# Nanobody substitutions at a phosphopantetheine adenylyltransferase interface

The target was phosphopantetheine adenylyltransferase from *Klebsiella pneumoniae*.

Target sequence: MSTKAIYPGTFDPITNGHIDIVTRAASMFDKVVLAIAASPSKKPMFSLDERIALAEQATAHLVNVEVIGFSDLMANFARAQQANILIRGLRAVADFEYEMQLAHMNRHLMPTLESVFLMPCKEWSFISSSLVKEVARHQGDVSHFLPANVHQALLNKLK

Starting nanobody, numbered sequentially along its chain: DVQLVESGGGLVQPGGSLRLSCAASGRSLSSDNMGWFRQAPGKEREFIGAISGDGSYIYYALSEKGRFTISRDNSKNTLYLQMNSLRPEDTAVYYCAADIYSDGFDMDGYIYWGQGTLVTVSS

The two are predicted to dock like this:
């Protein structure tokens, strides 16, 4: 039986922390869907199509990763993808108690959906898309935290 | 509801040292990444560096490497910035920031800001 996992997020934009997580997931599962939420209420900097294109280029080296946008409930999307594994990033040990409560709730709502937790390497443990955007808005150098294509797109967006 | 309050700012001579504190309240931030920014008069807010939730990894912007040290004490829910060899160019309002895990999409984050503490480096 092949395994298919979903790694959901806004990815506005995708960072090297996200790449680390999806790379780890791709080594563990037969197929990984990097699922990009439309997230209109968050007013993302990049359009859904832009986020998809950036993520596709940034993950092109991962042959078993597919990038798919969605705007439905995550449960409905997971069912449509025939995926039963949800990937969650875990930044620190203290996050585990919070994430365990969330996983119990998800299992109650969707008994067939199993949460799997992955930790980024320490170098990426402090970053988020929001932090990267804040630093870049103030002309800070964020090239270390982003794939090259994403860094260039971010600079173009902030011009 | 998270609140961040910076303290320890003030007037200091060039070459001097100053330690800033950022006390967090409302909940424990031991799982949340934190950082320091500053804003000099008439300038953009500048990133100084960040520290992981458990304190195991610290990133410094290259321009501040060697003079500033970031640390945290999770038992006191407090972030610190030790500033040494201060220069007039370090005159700024210093802001604490917390990168809160807030919406179920890990690594997207949400930035909460303190009110700032003024540091003046002047002879």
């Amino acid at each position: 039986m092949s395994t298919k996992a979903i790694y959901p997020g806004t990815f506005d934009p995708i960072t090297n922390g996200h790449i680390d997580i999806v790379t780890r997931a791709a080594s563990m599962f037969d197929k990984v869907v990097l699922a990009i939420a439309a997230s209109p209420s968050k007013k993302p900097m990049f359009s859904l199509d832009e986020r998809i294109a950036l993520a596709e280029q940034a993950t092109a080296h991962l042959v078993n990763v597919e990038v798919i946008g969605f705007s439905d409930l995550m449960a409905n999307f997971a069912r449509a993808q025939q995926a039963n594994i949800l990937i969650r990033g875990l930044r620190a040990v203290a996050d585990f108690e919070y994430e365990m409560q969330l996983a119990h709730m998800n299992r109650h709502l969707m008994p067939t959906l199993e949460s799997v937790f992955l930790m980024p390497c320490k170098e990426w443990s402090f970053i988020s898309s929001s932090l990267v955007k804040e630093v870049a808005r103030h002309q800070g150098d964020v090239s270390h935290f982003l794939p090259a294509n994403v860094h260039q797109a971010l600079l173009n967006k902030l011009k | 509801d998270v609140q961040l309050v910076e303290s320890g700012g003030g007037l200091v001579q060039p070459g001097g040292s100053l330690r800033l504190s950022c006390a967090a309240s409302g909940r424990s931030l031991s799982s949340d990444n934190m950082g320091w920014f500053r804003q000099a008069p008439g300038k953009e807010r500048e990133f100084i560096g960040a520290i992981s939730g458990d304190g195991s990894y610290i990133y410094y912007a290259l321009s501040e490497k060697g003079r500033f040290t970031i640390s945290r004490d999770n038992s006191k829910n407090t972030l610190y910035l030790q500033m040494n060899s201060l220069r007039p160019e370090d005159t700024a309002v210093y802001y604490c920031a917390a990168d809160i895990y807030s919406d179920g999409f890990d690594m997207d984050g949400y930035i909460y800001w303190g009110q700032g503490t003024l540091v003046t480096v002047s002879s």

All structures and effects on binding were computed, and none was tested experimentally.

## CDR2 and CDR3

Step 1 combined Y57R in CDR2 with Y101R in CDR3 and ranked lower than the starting design, which remained the reference. Binder Y57 had rested against target K122, E123 and F126, whereas R57 touched only the similarly charged K122, hydrogen-bonding to its backbone. Binder Y101 had hydrogen-bonded to target R88 and E99. Its replacement formed salt bridges with target D95 and E99, but sat near the positive R88 and R91. The effects of the two substitutions could not be separated.

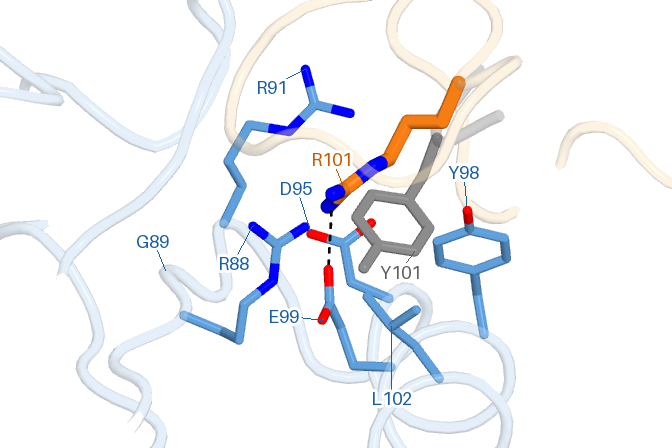
Y101R is shown near target R88, R91, D95 and E99, with the old side chain gray, the new one orange and target residues blue. These views use one predicted model apiece and draw its polar contacts as dashes; the discussion ignores those that don't recur across predictions.

Step 2, Y59F with D108S, was predicted to be very harmful. Binder Y59 had lain against target F126 and F145, while binder D108 made a salt bridge with target K42 and backbone hydrogen bonds with S130. The variant could not be placed reliably on the target, so there were no new contacts to interpret.

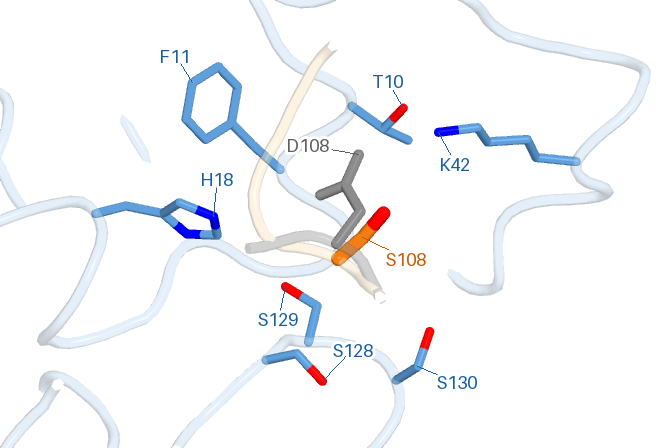
D108S is shown near target K42, S128, S129 and S130.

Step 3 made Y57R, Y101R, D103P and Y110E together and ranked higher, becoming the reference. Binder R57 again bonded to the backbone of target K122, and binder R101 paired with target D95. At binder position 103, proline exchanged a salt bridge with target K42 for packing against Y98. Binder Y110 had only grazed target S130, and E110 had no consistent partner.

Since step 1 had carried the same arginines, the difference lay in D103P, Y110E or both. Proline packs well against aromatic rings and restricts the backbone, so it may have steadied the loop.

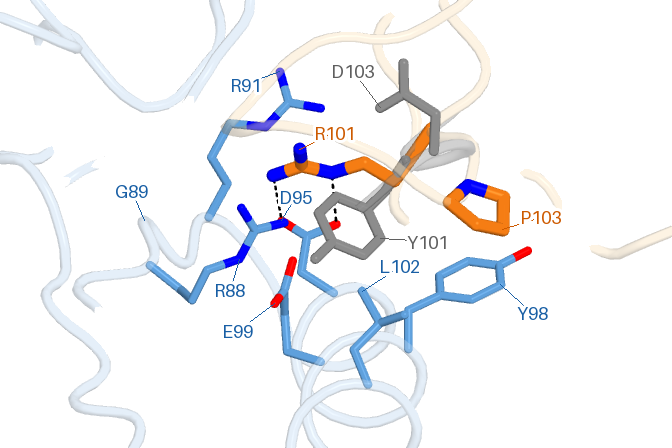
Y101R and D103P are shown near target R91, D95 and Y98.

In step 4, R57T was predicted to be harmless but no help, so the reference kept R57. Threonine gave up the hydrogen bond to the backbone of target K122 and leaned on F126 instead, perhaps an even trade.

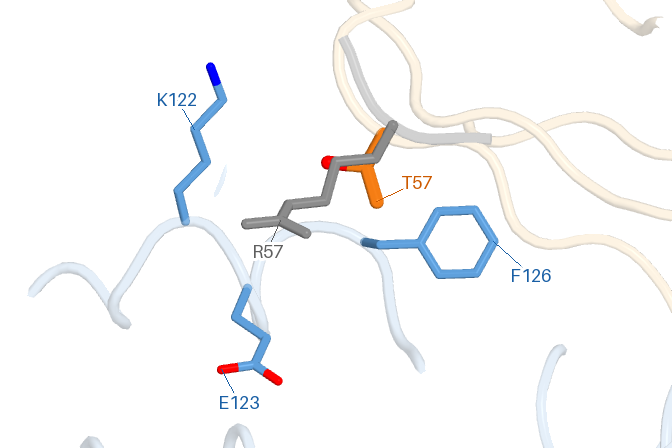
R57T is shown beside target K122, E123 and F126.

## CDR3 around positions 105 to 111

Step 5 introduced L29F, R57Y, F105G and M107D, and the variant was predicted to bind more weakly. Binder M107 had nestled among target G17, H18, I21, G89, R91 and P120. The shorter, charged aspartate hydrogen-bonded to H18 and formed a salt bridge with R91, but left much of that pocket untouched.

F105G replaced ring packing against target G9 and A37 with a backbone hydrogen bond to R88. Binder Y57 touched target E123 and F126, and binder position 29 stayed out of steady contact. Lost hydrophobic packing was a plausible cause, though no substitution was isolated.

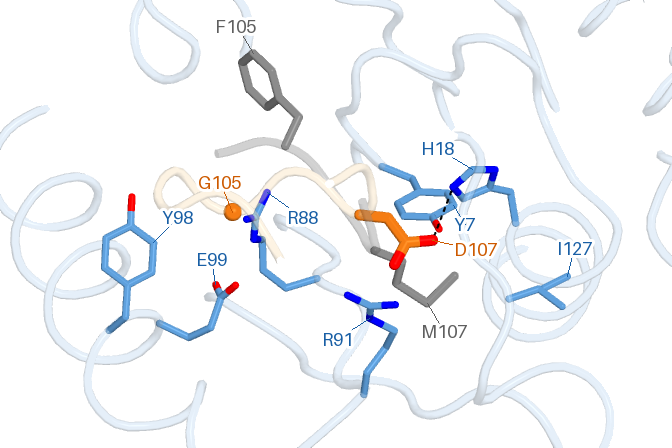
M107D and F105G are shown near target H18, R88 and R91.

I111S alone, in step 6, ranked far lower. Binder I111 had packed against target S130, L131 and E134. Serine held no lasting contact, and the nanobody adopted a different pose. The branched, nonpolar side chain probably helped anchor CDR3 against this target helix, a job for which serine seemed too small and polar.

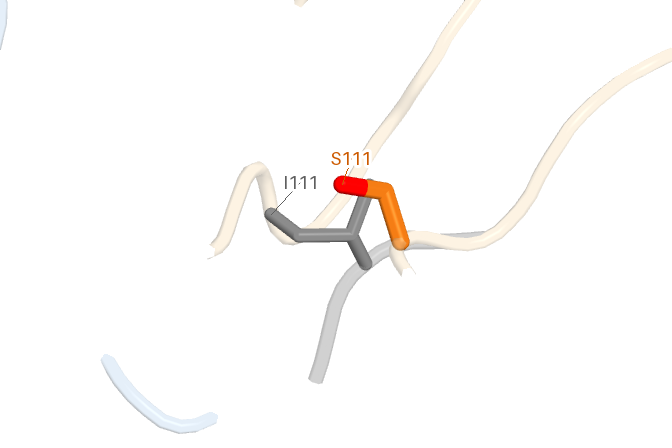
I111S is shown with the old binder overlaid on the new pose and no target residue near enough to draw.

Step 7, M107E, was predicted to be harmful. Glutamate left the methionine's pocket for salt bridges with target K42 and R88. The pose shifted, and binder F47 lost its backbone hydrogen bond to target H138 and its contact with G140. The new charge pairs apparently did not repay the lost packing and the disturbed framework.

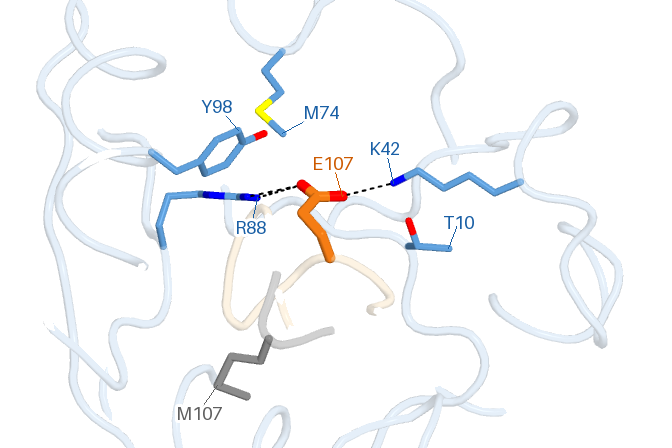
M107E is shown near target K42 and R88, with the old binder overlaid on the new pose.

Step 8 paired F105S with G109T and was predicted to bind much more weakly, leaving the step 3 design as the reference. Binder S105 hydrogen-bonded to target K42 in place of the ring's contacts with G9 and A37. Binder T109 kept glycine's backbone bond to target S130 and added hydrogen bonds to S128 and S130. Meanwhile, binder R45 and F47 lost their backbone bonds to target H138. Removing the ring, or crowding the loop where glycine had been, may have unsettled the wider fit.

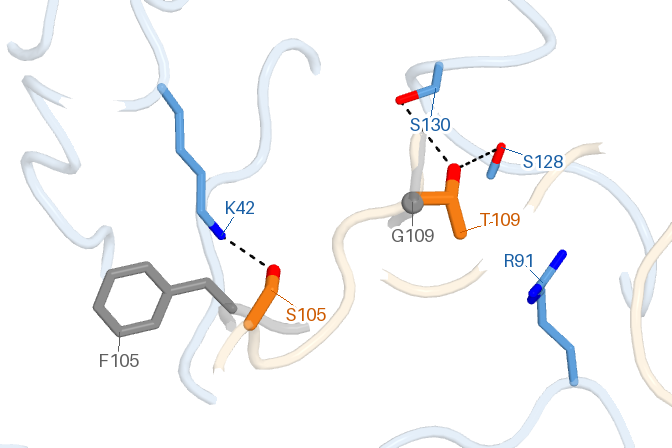
F105S and G109T are shown near target K42, S128 and S130, with the old binder overlaid on the new pose.

## Binder position 57 and the middle of CDR3

With R57Q, step 9 ranked higher and became the reference. Glutamine kept arginine's hydrogen bond to the backbone of target K122, added another to S125 and packed against F126. Binder D108 also gained a bond to the backbone of target S129. A neutral amide probably suited this spot because it could reach both polar and aromatic partners without placing positive charge beside a lysine.

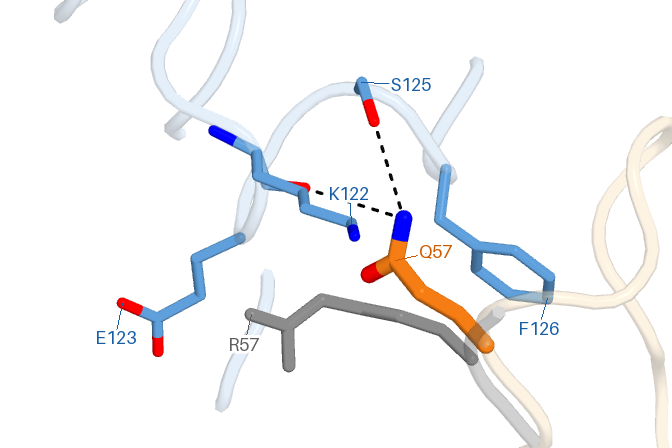
R57Q is shown beside target K122, E123, S125 and F126.

Step 10 combined Q57Y, R101Y, P103D and M107D and ranked lower. Binder Y57 packed against target K122, E123 and F126 but lacked glutamine's hydrogen bonds. R101Y exchanged salt bridges with target D95 and E99 for more packing and a hydrogen bond to E99, and P103D left target Y98 to pair with K42. Binder D107 bonded to target H18 and R91, again without methionine's broad packing. Any of these exchanges could have contributed.

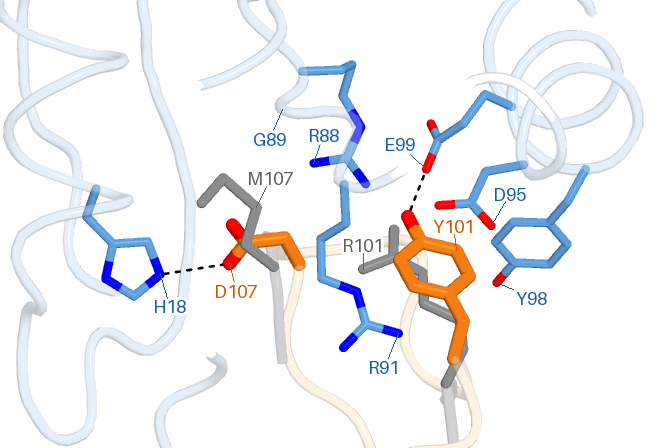
M107D and R101Y are shown near target H18, R91, D95 and E99.

M107H, in step 11, was predicted to weaken binding. Histidine touched target G9 and hydrogen-bonded to T10, outside the pocket methionine had filled. The pose shifted, and binder R45 and F47 lost their backbone bonds to target H138. Together with the glutamate result, this suggested that the pocket preferred a flexible, nonpolar chain to a polar group of similar size.

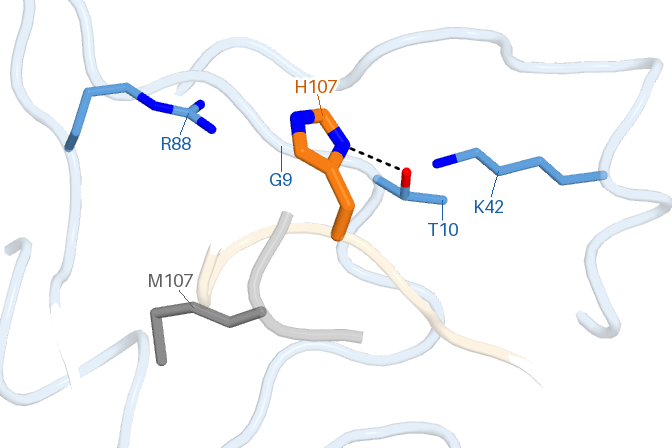
M107H is shown near target G9 and T10, with the old binder overlaid on the new pose.

Step 12, Q57R with F105S, ranked lower. Arginine touched only target E123, giving up glutamine's contacts with K122, S125 and F126. Binder F105 had lain against target K42 in this reference, whereas serine made a backbone hydrogen bond to R88. Because Q57R undid step 9, the decline could not be pinned on the missing ring.

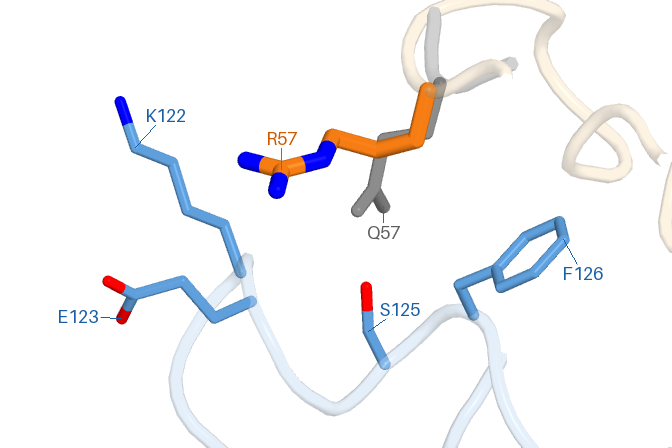
Q57R is shown beside target K122, E123, S125 and F126.

## CDR1 and the neighboring loops

Step 13 brought together N33V, I51F, Q57K and G109Y and ranked far lower. N33V removed a hydrogen bond to the backbone of target F126, though valine touched F126 and R91. Binder position 51 lost its marginal contact with target F126, and binder K57 only brushed target K122 and E123. Binder Y109 kept the backbone bond to target S130 and added hydrogen bonds to R91 and D95, but the pose shifted. Its bulk may have displaced the loop, although the accompanying substitutions left that uncertain.

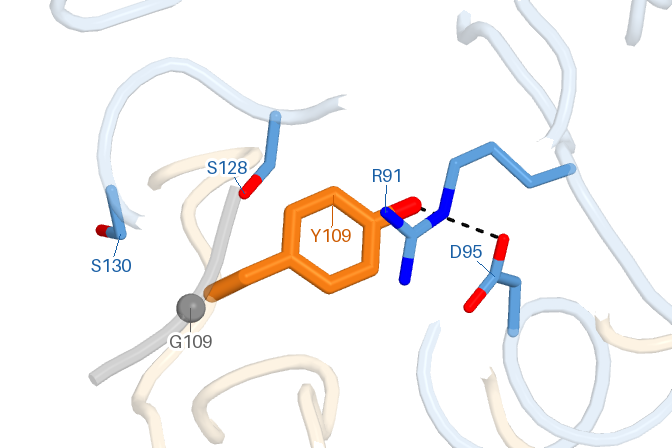
G109Y is shown near target R91, D95, S128 and S130.

Step 14, S31A with N33A, was predicted to be helpful, and both substitutions were kept. Binder position 31 only skimmed target A92 before and after. Binder A33 still packed against target F126, but lost asparagine's bond to that residue's backbone and its contact with L131. The contacts did not explain the gain.

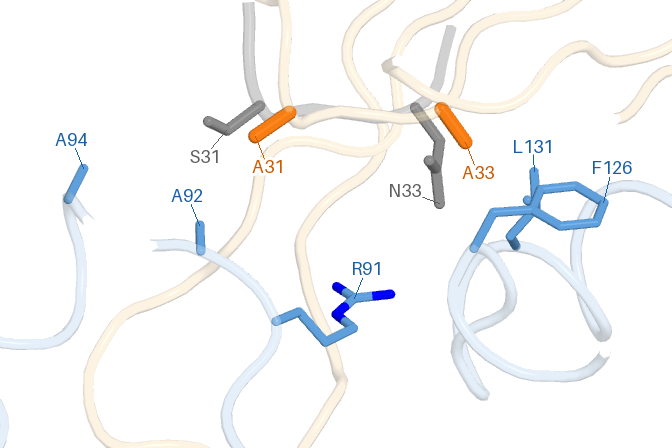
N33A and S31A are shown near target A92, A94, F126 and L131.

## The whole interface

The step 14 design was the best overall and was predicted to bind far more tightly than the start, with a confidently modeled interface. It carried S31A, N33A, Y57Q, Y101R, D103P and Y110E.

Final sequence: DVQLVESGGGLVQPGGSLRLSCAASGRSLSADAMGWFRQAPGKEREFIGAISGDGSQIYYALSEKGRFTISRDNSKNTLYLQMNSLRPEDTAVYYCAADIRSPGFDMDGEIYWGQGTLVTVSS

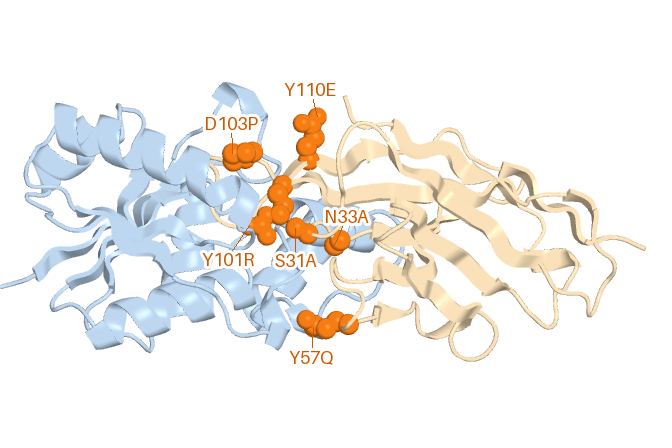
The final complex is shown with the target pale blue, the binder pale orange and side chains that differ from the start as orange spheres.

The predictions favored nonpolar anchors in CDR3: a flexible methionine at 107, in the pocket around target H18, I21 and P120, and isoleucine at 111, against target L131 and E134. In CDR2, they favored neutral, hydrogen-bonding glutamine over arginine at 57, beside target K122. Single substitutions supported each of these preferences.

Combined substitutions gave weaker support for a ring at binder 105, aspartate at 108 facing target K42, glycine at 109 and alanines at 31 and 33. Binder R101, paired with target D95, was favored in the company of binder P103 and E110. Framework residues F37, R45, F47 and W113 covered the target patch around E134, V135 and H138, but were never varied.

The predictions argued against charged or polar replacements for the anchors and, less certainly, against added bulk at binder 109. New salt bridges and hydrogen bonds were not enough in variants that also lost pocket packing or the framework's backbone bonds to target H138.